The target was a bacterial DUF3870 domain-containing protein, with this sequence: MYAEHTCFVVGESKSPGNNAITKKYDSFFAGFVVDMKSHEIVDVECTAMLDITVYFVHSLFIGKKMTDGDSVEQAITNRYFGSSQKALIVAFKQAQLKYCDIMNI

The starting nanobody, numbered sequentially along its chain, was: QVQLVESGGGLVQPGGSLRLSCAASRSLSDFDETGWYRQAPGKERESVASHFEGLKPEYADSVKGRFTISRDNAKNTVYLQMNSLKPEDTAVYYCTTGNYLTGEESWGQGTQVTVSS

A model of the two together, with the target as the first chain:
Amino acid sequence: MYAEHTCFVVGESKSPGNNAITKKYDSFFAGFVVDMKSHEIVDVECTAMLDITVYFVHSLFIGKKMTDGDSVEQAITNRYFGSSQKALIVAFKQAQLKYCDIMNI
Amino acid sequence: QVQLVESGGGLVQPGGSLRLSCAASRSLSDFDETGWYRQAPGKERESVASHFEGLKPEYADSVKGRFTISRDNAKNTVYLQMNSLKPEDTAVYYCTTGNYLTGEESWGQGTQVTVSS
């Protein structure tokens, strides 16, 4: 159960097709539970085929701030080498923009 | 909808260099990723180089150290510098852009590169 001062924000991204003849859109989602007082990410879950991917991504984000996009992007860039790396970056940026807009910051 | 127009292709000797240009009809800042694909006759298209904003460029193993992708945002143009060209680089080269919010991918019409003595 999440505290009353948390919110839930979802970012979505769609990877462009990998084959020039056949365009294929893959939807990727990342949901963030954010403490609105501190802007801290207190929980996260994303689209993944492997449970360990979900756990690892969780470990990258927990404790970071939704307002500190550079720190989050560096963590993804440096430590998450899954095929969804770019999708995760974009989904986070979208969620960050939504959160900052909601919070007027 | 973006239009992409490639130029700079042609006939070149082995060991030579070419620079491909790709002019976009819109600001390149509208796209998360730019790149180059190539297709030789009878072969599938393959990624040659790509650049996702904020990350290092990626290259096919066959072109690493010889090809360099770059961009000029003021001119809305993507470049591919091709050095030490080999006959195996002969192909039609396509410029691409990708948008990860929509999943859309745009392609140019291609420019022919022929490496032959």

All structures and all gains or losses in binding were computational predictions, and none was checked by experiment.

## Step 1: positions 98 and 100

Two CDR3 substitutions, G to L at position 98 and Y to G at position 100, were predicted to impair binding. Y100 had formed a backbone-to-backbone hydrogen bond with target K14 and packed against target S15, P16, K86 and V90, bridging a loop and a helix. Glycine has no side chain to span that gap, and leucine may have crowded target P16, which G98 had grazed. The variant had no reliable pose, and the starting design remained the parent sequence.

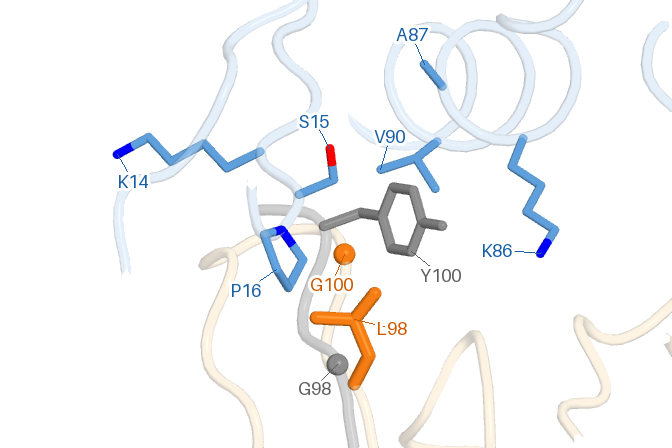
Y to G at position 100 and G to L at position 98 near target K14, P16, K86 and V90, with old side chains gray, new ones orange and target residues blue. Dashes in these pictures mark polar contacts in a single prediction; a bond that most other predictions lack is treated as absent in the text.

## Step 2: positions 101 and 105

With L to V at position 101 and E to F at position 105, both in CDR3, predicted binding was stronger. V101 kept leucine's contact with target Q94 but no longer reached target V90. E105 had packed only on target P16, whereas F105 also lay against target K14, S15 and Y25. A ring suits proline and tyrosine surfaces, which may explain the gain, though neither substitution was tested alone. Both entered the parent sequence.

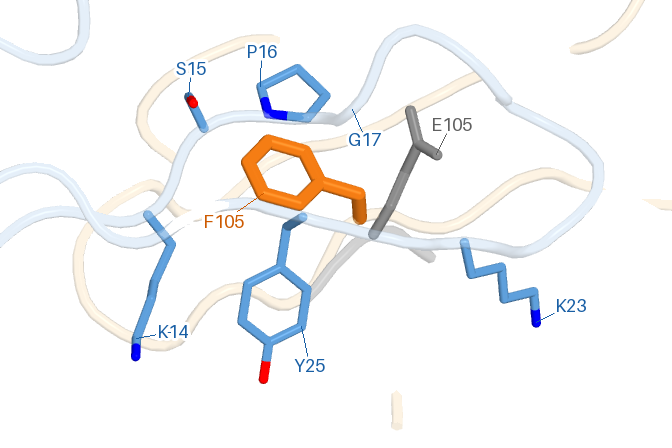
E to F at position 105, beside target K14, S15, P16 and Y25.

## Step 3: positions 52 and 105

Combining F to L at position 52 in CDR2 with F to T at position 105 made the modelled interaction much weaker. F52 had rested on K86 and V90 of the target helix, while F105 had covered the area around target P16. Removing both rings probably stripped nonpolar surface from two parts of the site at once. No dependable pose emerged, and the parent sequence was kept.

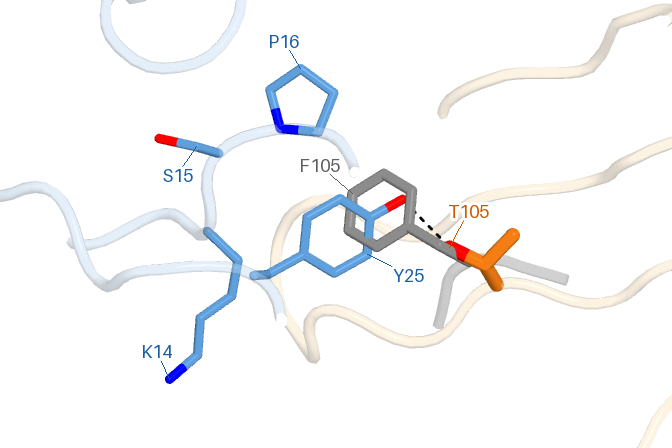
F to T at position 105, with target K14, S15, P16 and Y25.

## Step 4: positions 52 and 100

The variant carrying F to L at position 52 and Y to R at position 100 underperformed badly in silico. It docked differently, with L52 making no lasting target contact. R100 hydrogen-bonded to target S13 and T22 and formed a salt bridge with target D26, but lost tyrosine's backbone bond to target K14 and its packing on target P16, K86 and V90. The new polar contacts apparently could not replace those of the rings, and the pair was dropped.

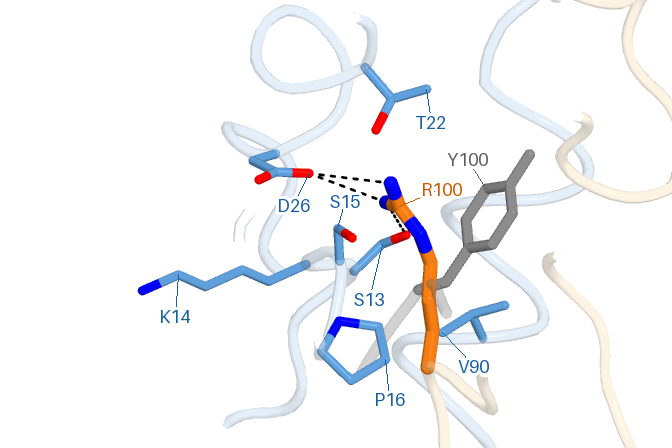
Y to R at position 100, among target S13, K14, S15, T22 and D26.

## Step 5: positions 55, 100, 101 and 103

This step introduced L to S at position 55, Y to S at position 100, V to G at position 101 and G to S at position 103. By the model, the result was far less likely to bind. L55 in CDR2 had packed on target T77, V101 on target Q94, and Y100 across the middle of the site, while G103 had only brushed the target. Shrinking the packing side chains plausibly left too little surface to bury. The variant could not be placed reliably and was discarded.

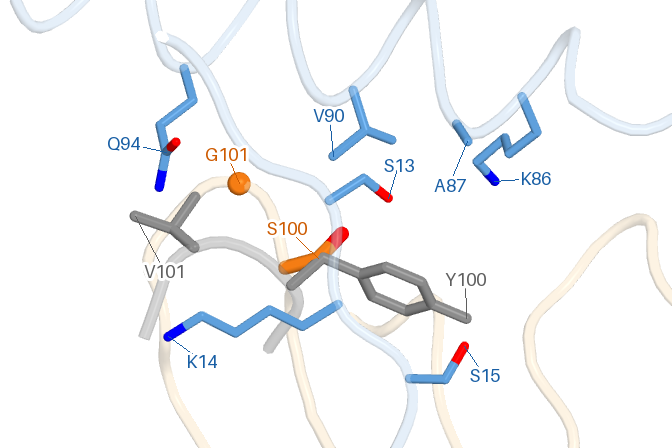
Y to S at position 100 and V to G at position 101, near target K14, K86, V90 and Q94.

## Step 6: positions 55, 100, 101 and 105

Predicted binding was much weaker after L to G at position 55, Y to F at position 100, V to A at position 101 and F to E at position 105. Phenylalanine kept a ring at position 100, but the other substitutions removed carbon that had packed on target T77, Q94 and the area around P16. With no trustworthy pose, the loss could not be pinned on tyrosine's missing hydroxyl or any other single change. The parent sequence stood.

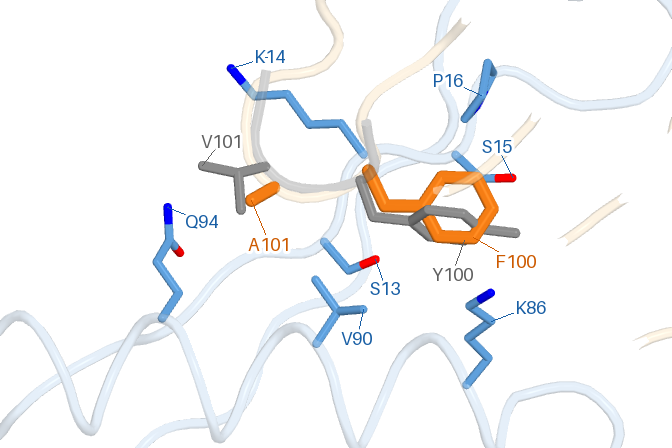
Y to F at position 100 and V to A at position 101, near target P16, K86, V90 and Q94.

## Step 7: positions 34, 53, 100 and 105

Together, T to V at position 34, E to P at position 53, Y to W at position 100 and F to D at position 105 were predicted to improve binding. W100 retained the backbone bond to target K14 and the bridge from target P16 to K86 and V90, and its larger ring also reached target A87. D105 exchanged phenylalanine's packing for a hydrogen bond to the backbone of target N18. Positions 34 in CDR1 and 53 in CDR2 had no consistent target contact before or after.

The pose also shifted, bringing binder F31 onto target V90 and K93, and binder L55 onto target Q85. Broader coverage of the helix may have driven the gain, but no one substitution could be credited. All four joined the parent sequence.

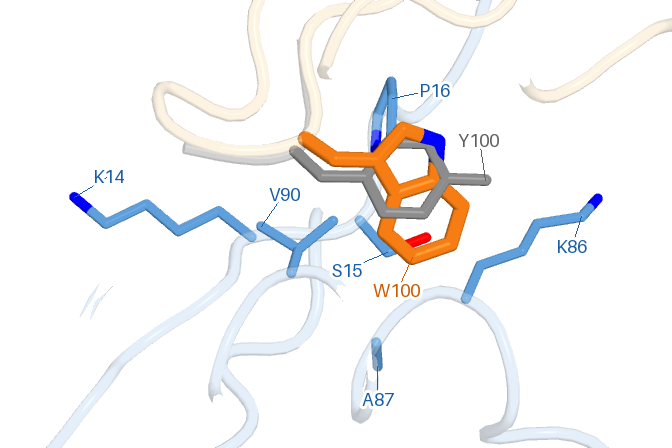
Y to W at position 100, with target K14, P16, K86, A87 and V90.

## Step 8: positions 31, 52, 97 and 100

The modelled interaction became far weaker with F to V at position 31, F to L at position 52, T to K at position 97 and W to I at position 100. All the replaced rings had packed on target V90, with F52 also covering target K86 and I89, whereas T97 had merely grazed target N18. The aliphatic replacements were hydrophobic but smaller, suggesting that size and shape mattered here. The variant lacked a credible pose and was set aside.

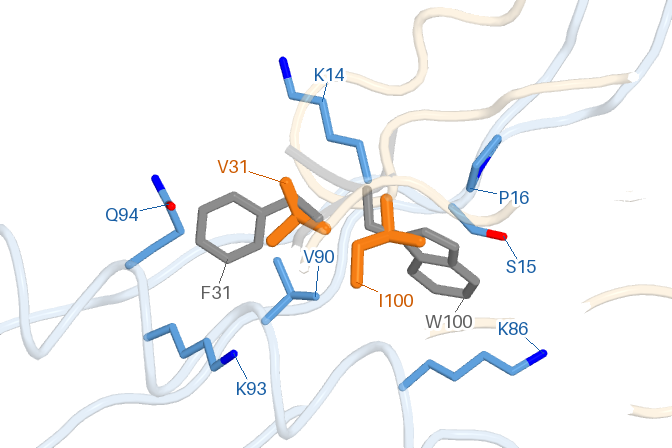
W to I at position 100 and F to V at position 31, laid onto the parent's pose near target P16, K86, V90 and K93.

## Step 9: positions 58, 98, 99 and 101

Next came E to S at position 58, G to S at position 98, N to A at position 99 and V to I at position 101, which were predicted to impair binding severely. V101 had packed on target Q94, but the others had only skimmed target K86, P16 or K14. These light contacts did not explain the loss, and there was no reliable pose to inspect. A disturbed CDR3 shape was one possibility. Nothing was carried forward.

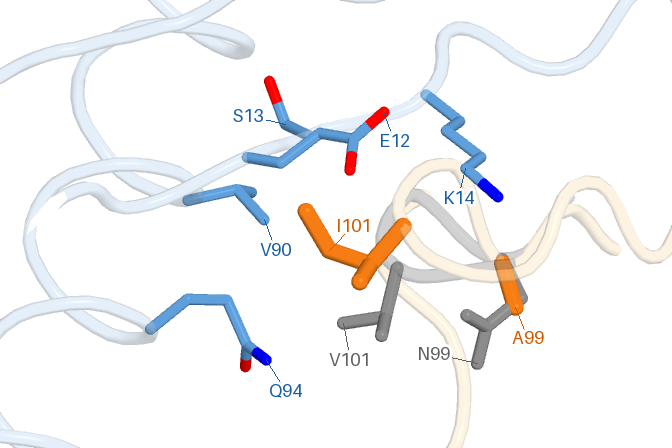
V to I at position 101 and N to A at position 99, laid onto the parent's pose near target K14, V90 and Q94.

## Step 10: positions 58 and 98

A variant with E to Y at position 58 and G to F at position 98 was much less likely to bind, by the model. E58 had sat at the edge of target K86, so tyrosine removed a negative charge near that lysine. G98 had lain close to target P16, perhaps leaving no room for a ring. No convincing pose was found, and the parent sequence was retained.

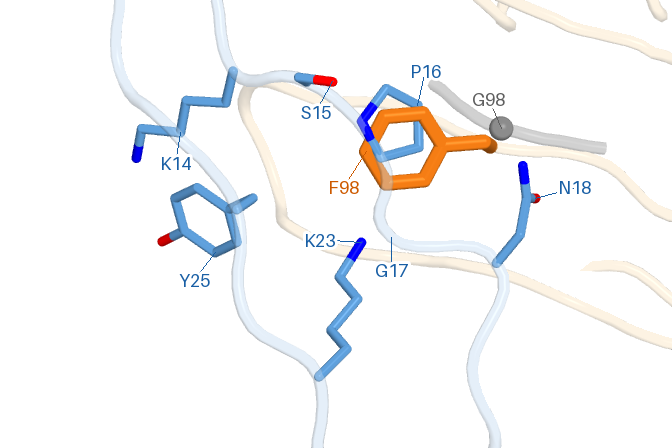
G to F at position 98, laid onto the parent's pose beside target P16, G17 and N18.

## Step 11: positions 55 and 99

L to Q at position 55, paired with N to S at position 99, left predicted binding much weaker. L55 had packed on target T77, Q85 and K86, whereas Q55 only hydrogen-bonded to Q85. S99 grazed target K14 and P16 as asparagine had, and binder Y37 gained a bond to the backbone of target N18. Exposed hydrogen bonds compete with water, so they may have been poor compensation for leucine's packing. Neither substitution was kept.

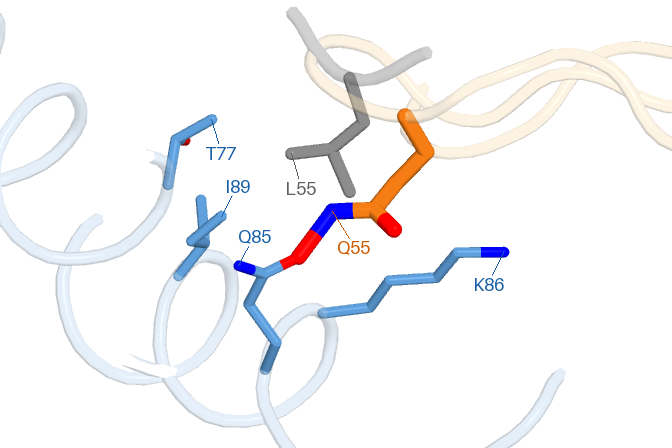
L to Q at position 55, with target T77, Q85, K86 and I89.

## Step 12: positions 54, 98, 99 and 102

With G to P at position 54, G to A at position 98, N to F at position 99 and T to I at position 102, the design strongly underperformed in silico. A98 packed on target P16, but P54 and I102 stayed peripheral and F99 made no stable contact.

Elsewhere, binder D32 met target V90 and binder G103 hydrogen-bonded to target Y25, while F31 left target V90 and K93 and D105 lost its bond to target N18. Having a carboxylate in place of a ring against valine was probably unfavorable. The parent sequence did not change.

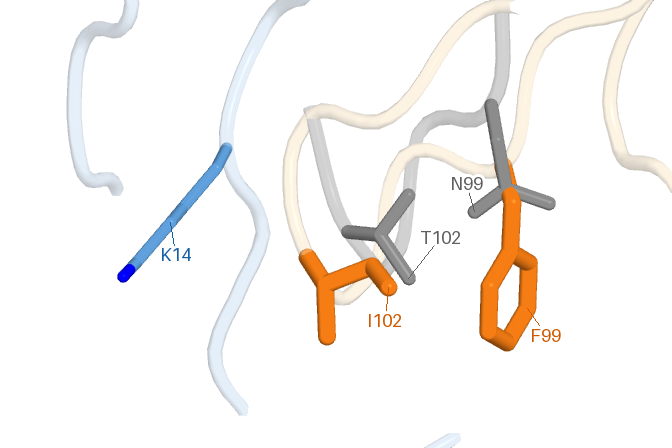
T to I at position 102 and N to F at position 99, with target K14.

## Step 13: positions 33 and 96

E to Y at position 33 in CDR1 and T to V at position 96 in CDR3 weakened the modelled interaction sharply. E33 had packed against target K86 and formed a salt bridge with it, which a neutral tyrosine cannot do. T96 had made no regular target contact, so the lost charge pair was the likelier cause, although an effect on the nanobody's fold remained possible. The variant had no dependable pose and was dropped.

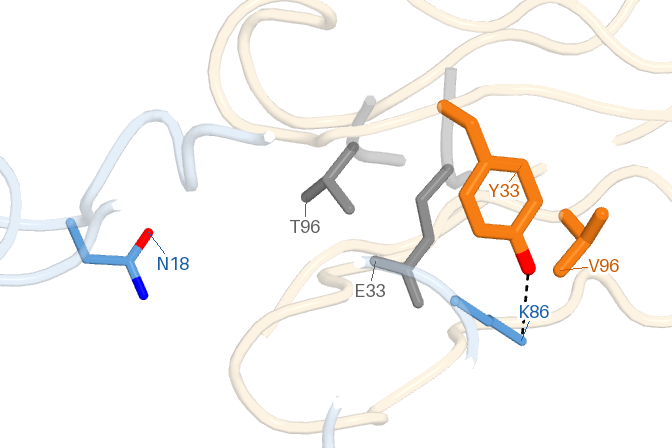
E to Y at position 33 and T to V at position 96, with target N18 and K86.

## Step 14: positions 31 and 52

After F to Y at position 31 and F to I at position 52, predicted binding was weaker. Y31 kept the packing on target V90 and K93 and added a hydrogen bond to target Q94. I52, however, touched only target K86, giving up I89 and V90. Uncovering that hydrophobic patch probably cost more than the new bond returned, and the parent sequence stayed.

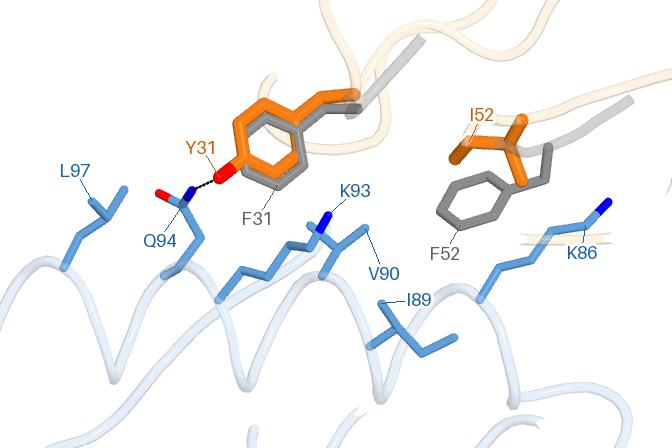
F to Y at position 31 and F to I at position 52, with target K86, I89, V90, K93 and Q94.

## Step 15: positions 52 and 100

The pairing of F to E at position 52 and W to R at position 100 was predicted to impair binding greatly. Both rings had covered target V90 and packed along target K86. Charged groups are costly to bury against such carbon-rich surfaces, and arginine might also have been repelled by the lysine. No reliable pose resulted, and the variant was discarded.

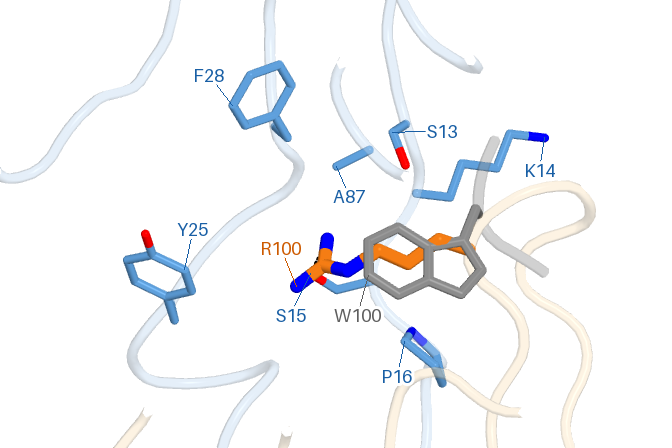
W to R at position 100, near target K14, S15, P16, Y25 and A87.

## Step 16: positions 31 and 100

F to Q at position 31 with W to V at position 100 gave a design far less likely to bind, by the model. Glutamine put a polar amide where F31 had covered target V90 and K93. Valine could still offer a backbone bond to target K14, but was probably too short to span target P16 and the helix. The pose was uncertain, and neither substitution was kept.

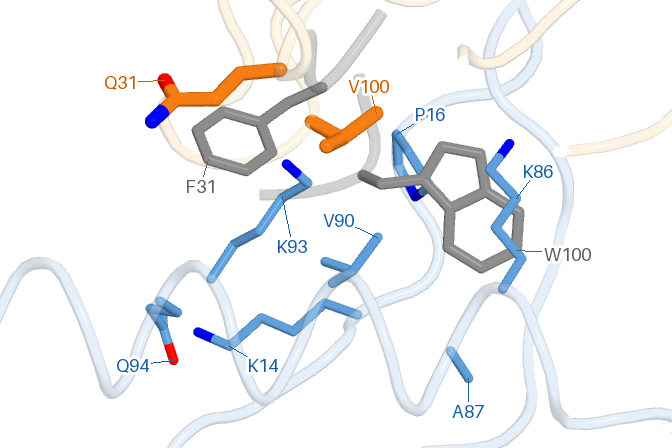
W to V at position 100 and F to Q at position 31, near target P16, K86, V90 and K93.

## Step 17: positions 54 and 105

The variant with G to Y at position 54 and D to L at position 105 outperformed the parent sequence in silico. G54 in CDR2 had scarcely reached target T77, whereas Y54 packed on target E73, I89 and K93, extending coverage of the helical face. L105 gave up the hydrogen bond to target N18 and only brushed target P16, G17 and N19, while framework residue W107 settled onto target A20. The added packing plausibly explained the gain, though the substitutions were not separated. Both were carried forward.

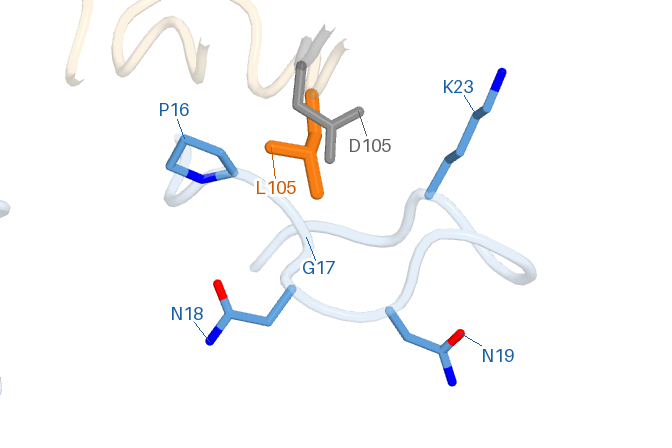
D to L at position 105, beside target P16, G17, N18 and N19.

## Step 18: positions 29, 53, 100 and 101

The modelled interaction got weaker with S to K at position 29, P to L at position 53, W to Y at position 100 and V to L at position 101. K29 in CDR1 stayed off the target, L53 reached target K93, and L101 still packed on target Q94. Y100 kept the backbone bond to target K14 but lost target A87.

Binder F31 left target V90 and K93, and Y54 left target I89. Gains between Y54 and target E73, L55 and target I89, and E58 and target K86 apparently did not make up for the lost ring packing. The parent sequence was retained.

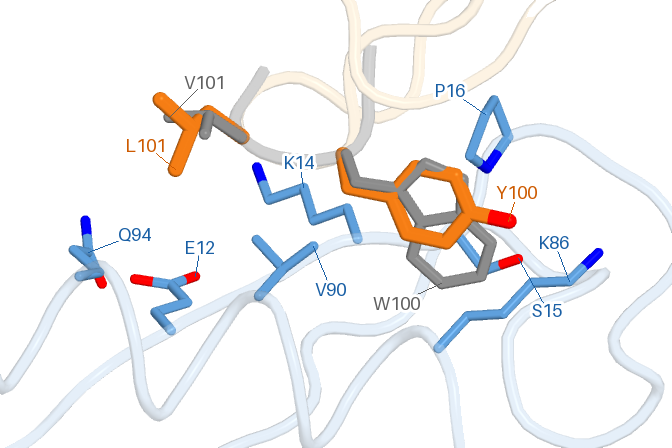
W to Y at position 100 and V to L at position 101, with target K14, P16, K86, V90 and Q94.

## What the predictions favored

The best design came from step 17, with a confidently modelled interface and predicted binding far stronger than at the start. It carried V34, P53, Y54, W100, V101 and L105 in place of the original residues: QVQLVESGGGLVQPGGSLRLSCAASRSLSDFDEVGWYRQAPGKERESVASHFPYLKPEYADSVKGRFTISRDNAKNTVYLQMNSLKPEDTAVYYCTTGNWVTGELSWGQGTQVTVSS

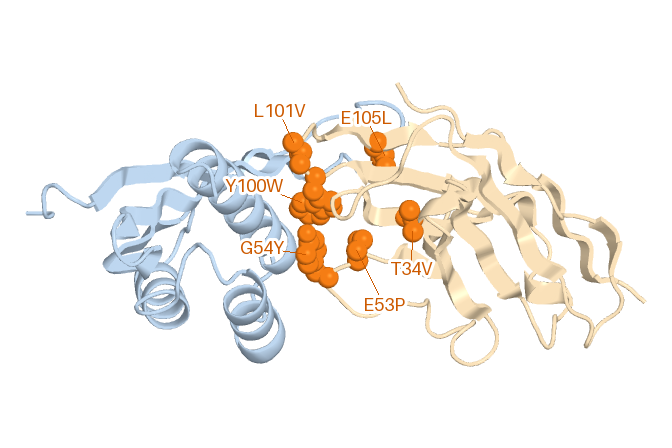
The final complex, with the target pale blue, the binder pale orange and side chains that differ from the start shown as orange spheres.

No substitution was tested alone, so these preferences were inferences. Above all, the predictions favored aromatic cover for the target helix around K86, I89 and V90. Binder W100 bridged that helix to target P16 while bonding through its backbone to target K14. F52 covered target K86, I89 and V90, F31 covered target V90, K93 and L97, and Y54 extended the patch to target E73.

Around those rings, the model favored an acidic residue at binder position 33 to pair with target K86, leucine at position 55 against target T77 and Q85, and a modest hydrophobic residue at position 101 against target Q94. Position 105 was permissive, with F, D and L each appearing in an improved design.

The changes to avoid, by these predictions, were shrinking the rings at binder positions 31, 52 and 100, putting charges at 52 or 100, and trading packing for exposed hydrogen bonds. Every variant that replaced G98 or N99 also fared worse, so those lightly contacting CDR3 residues appeared safest left alone.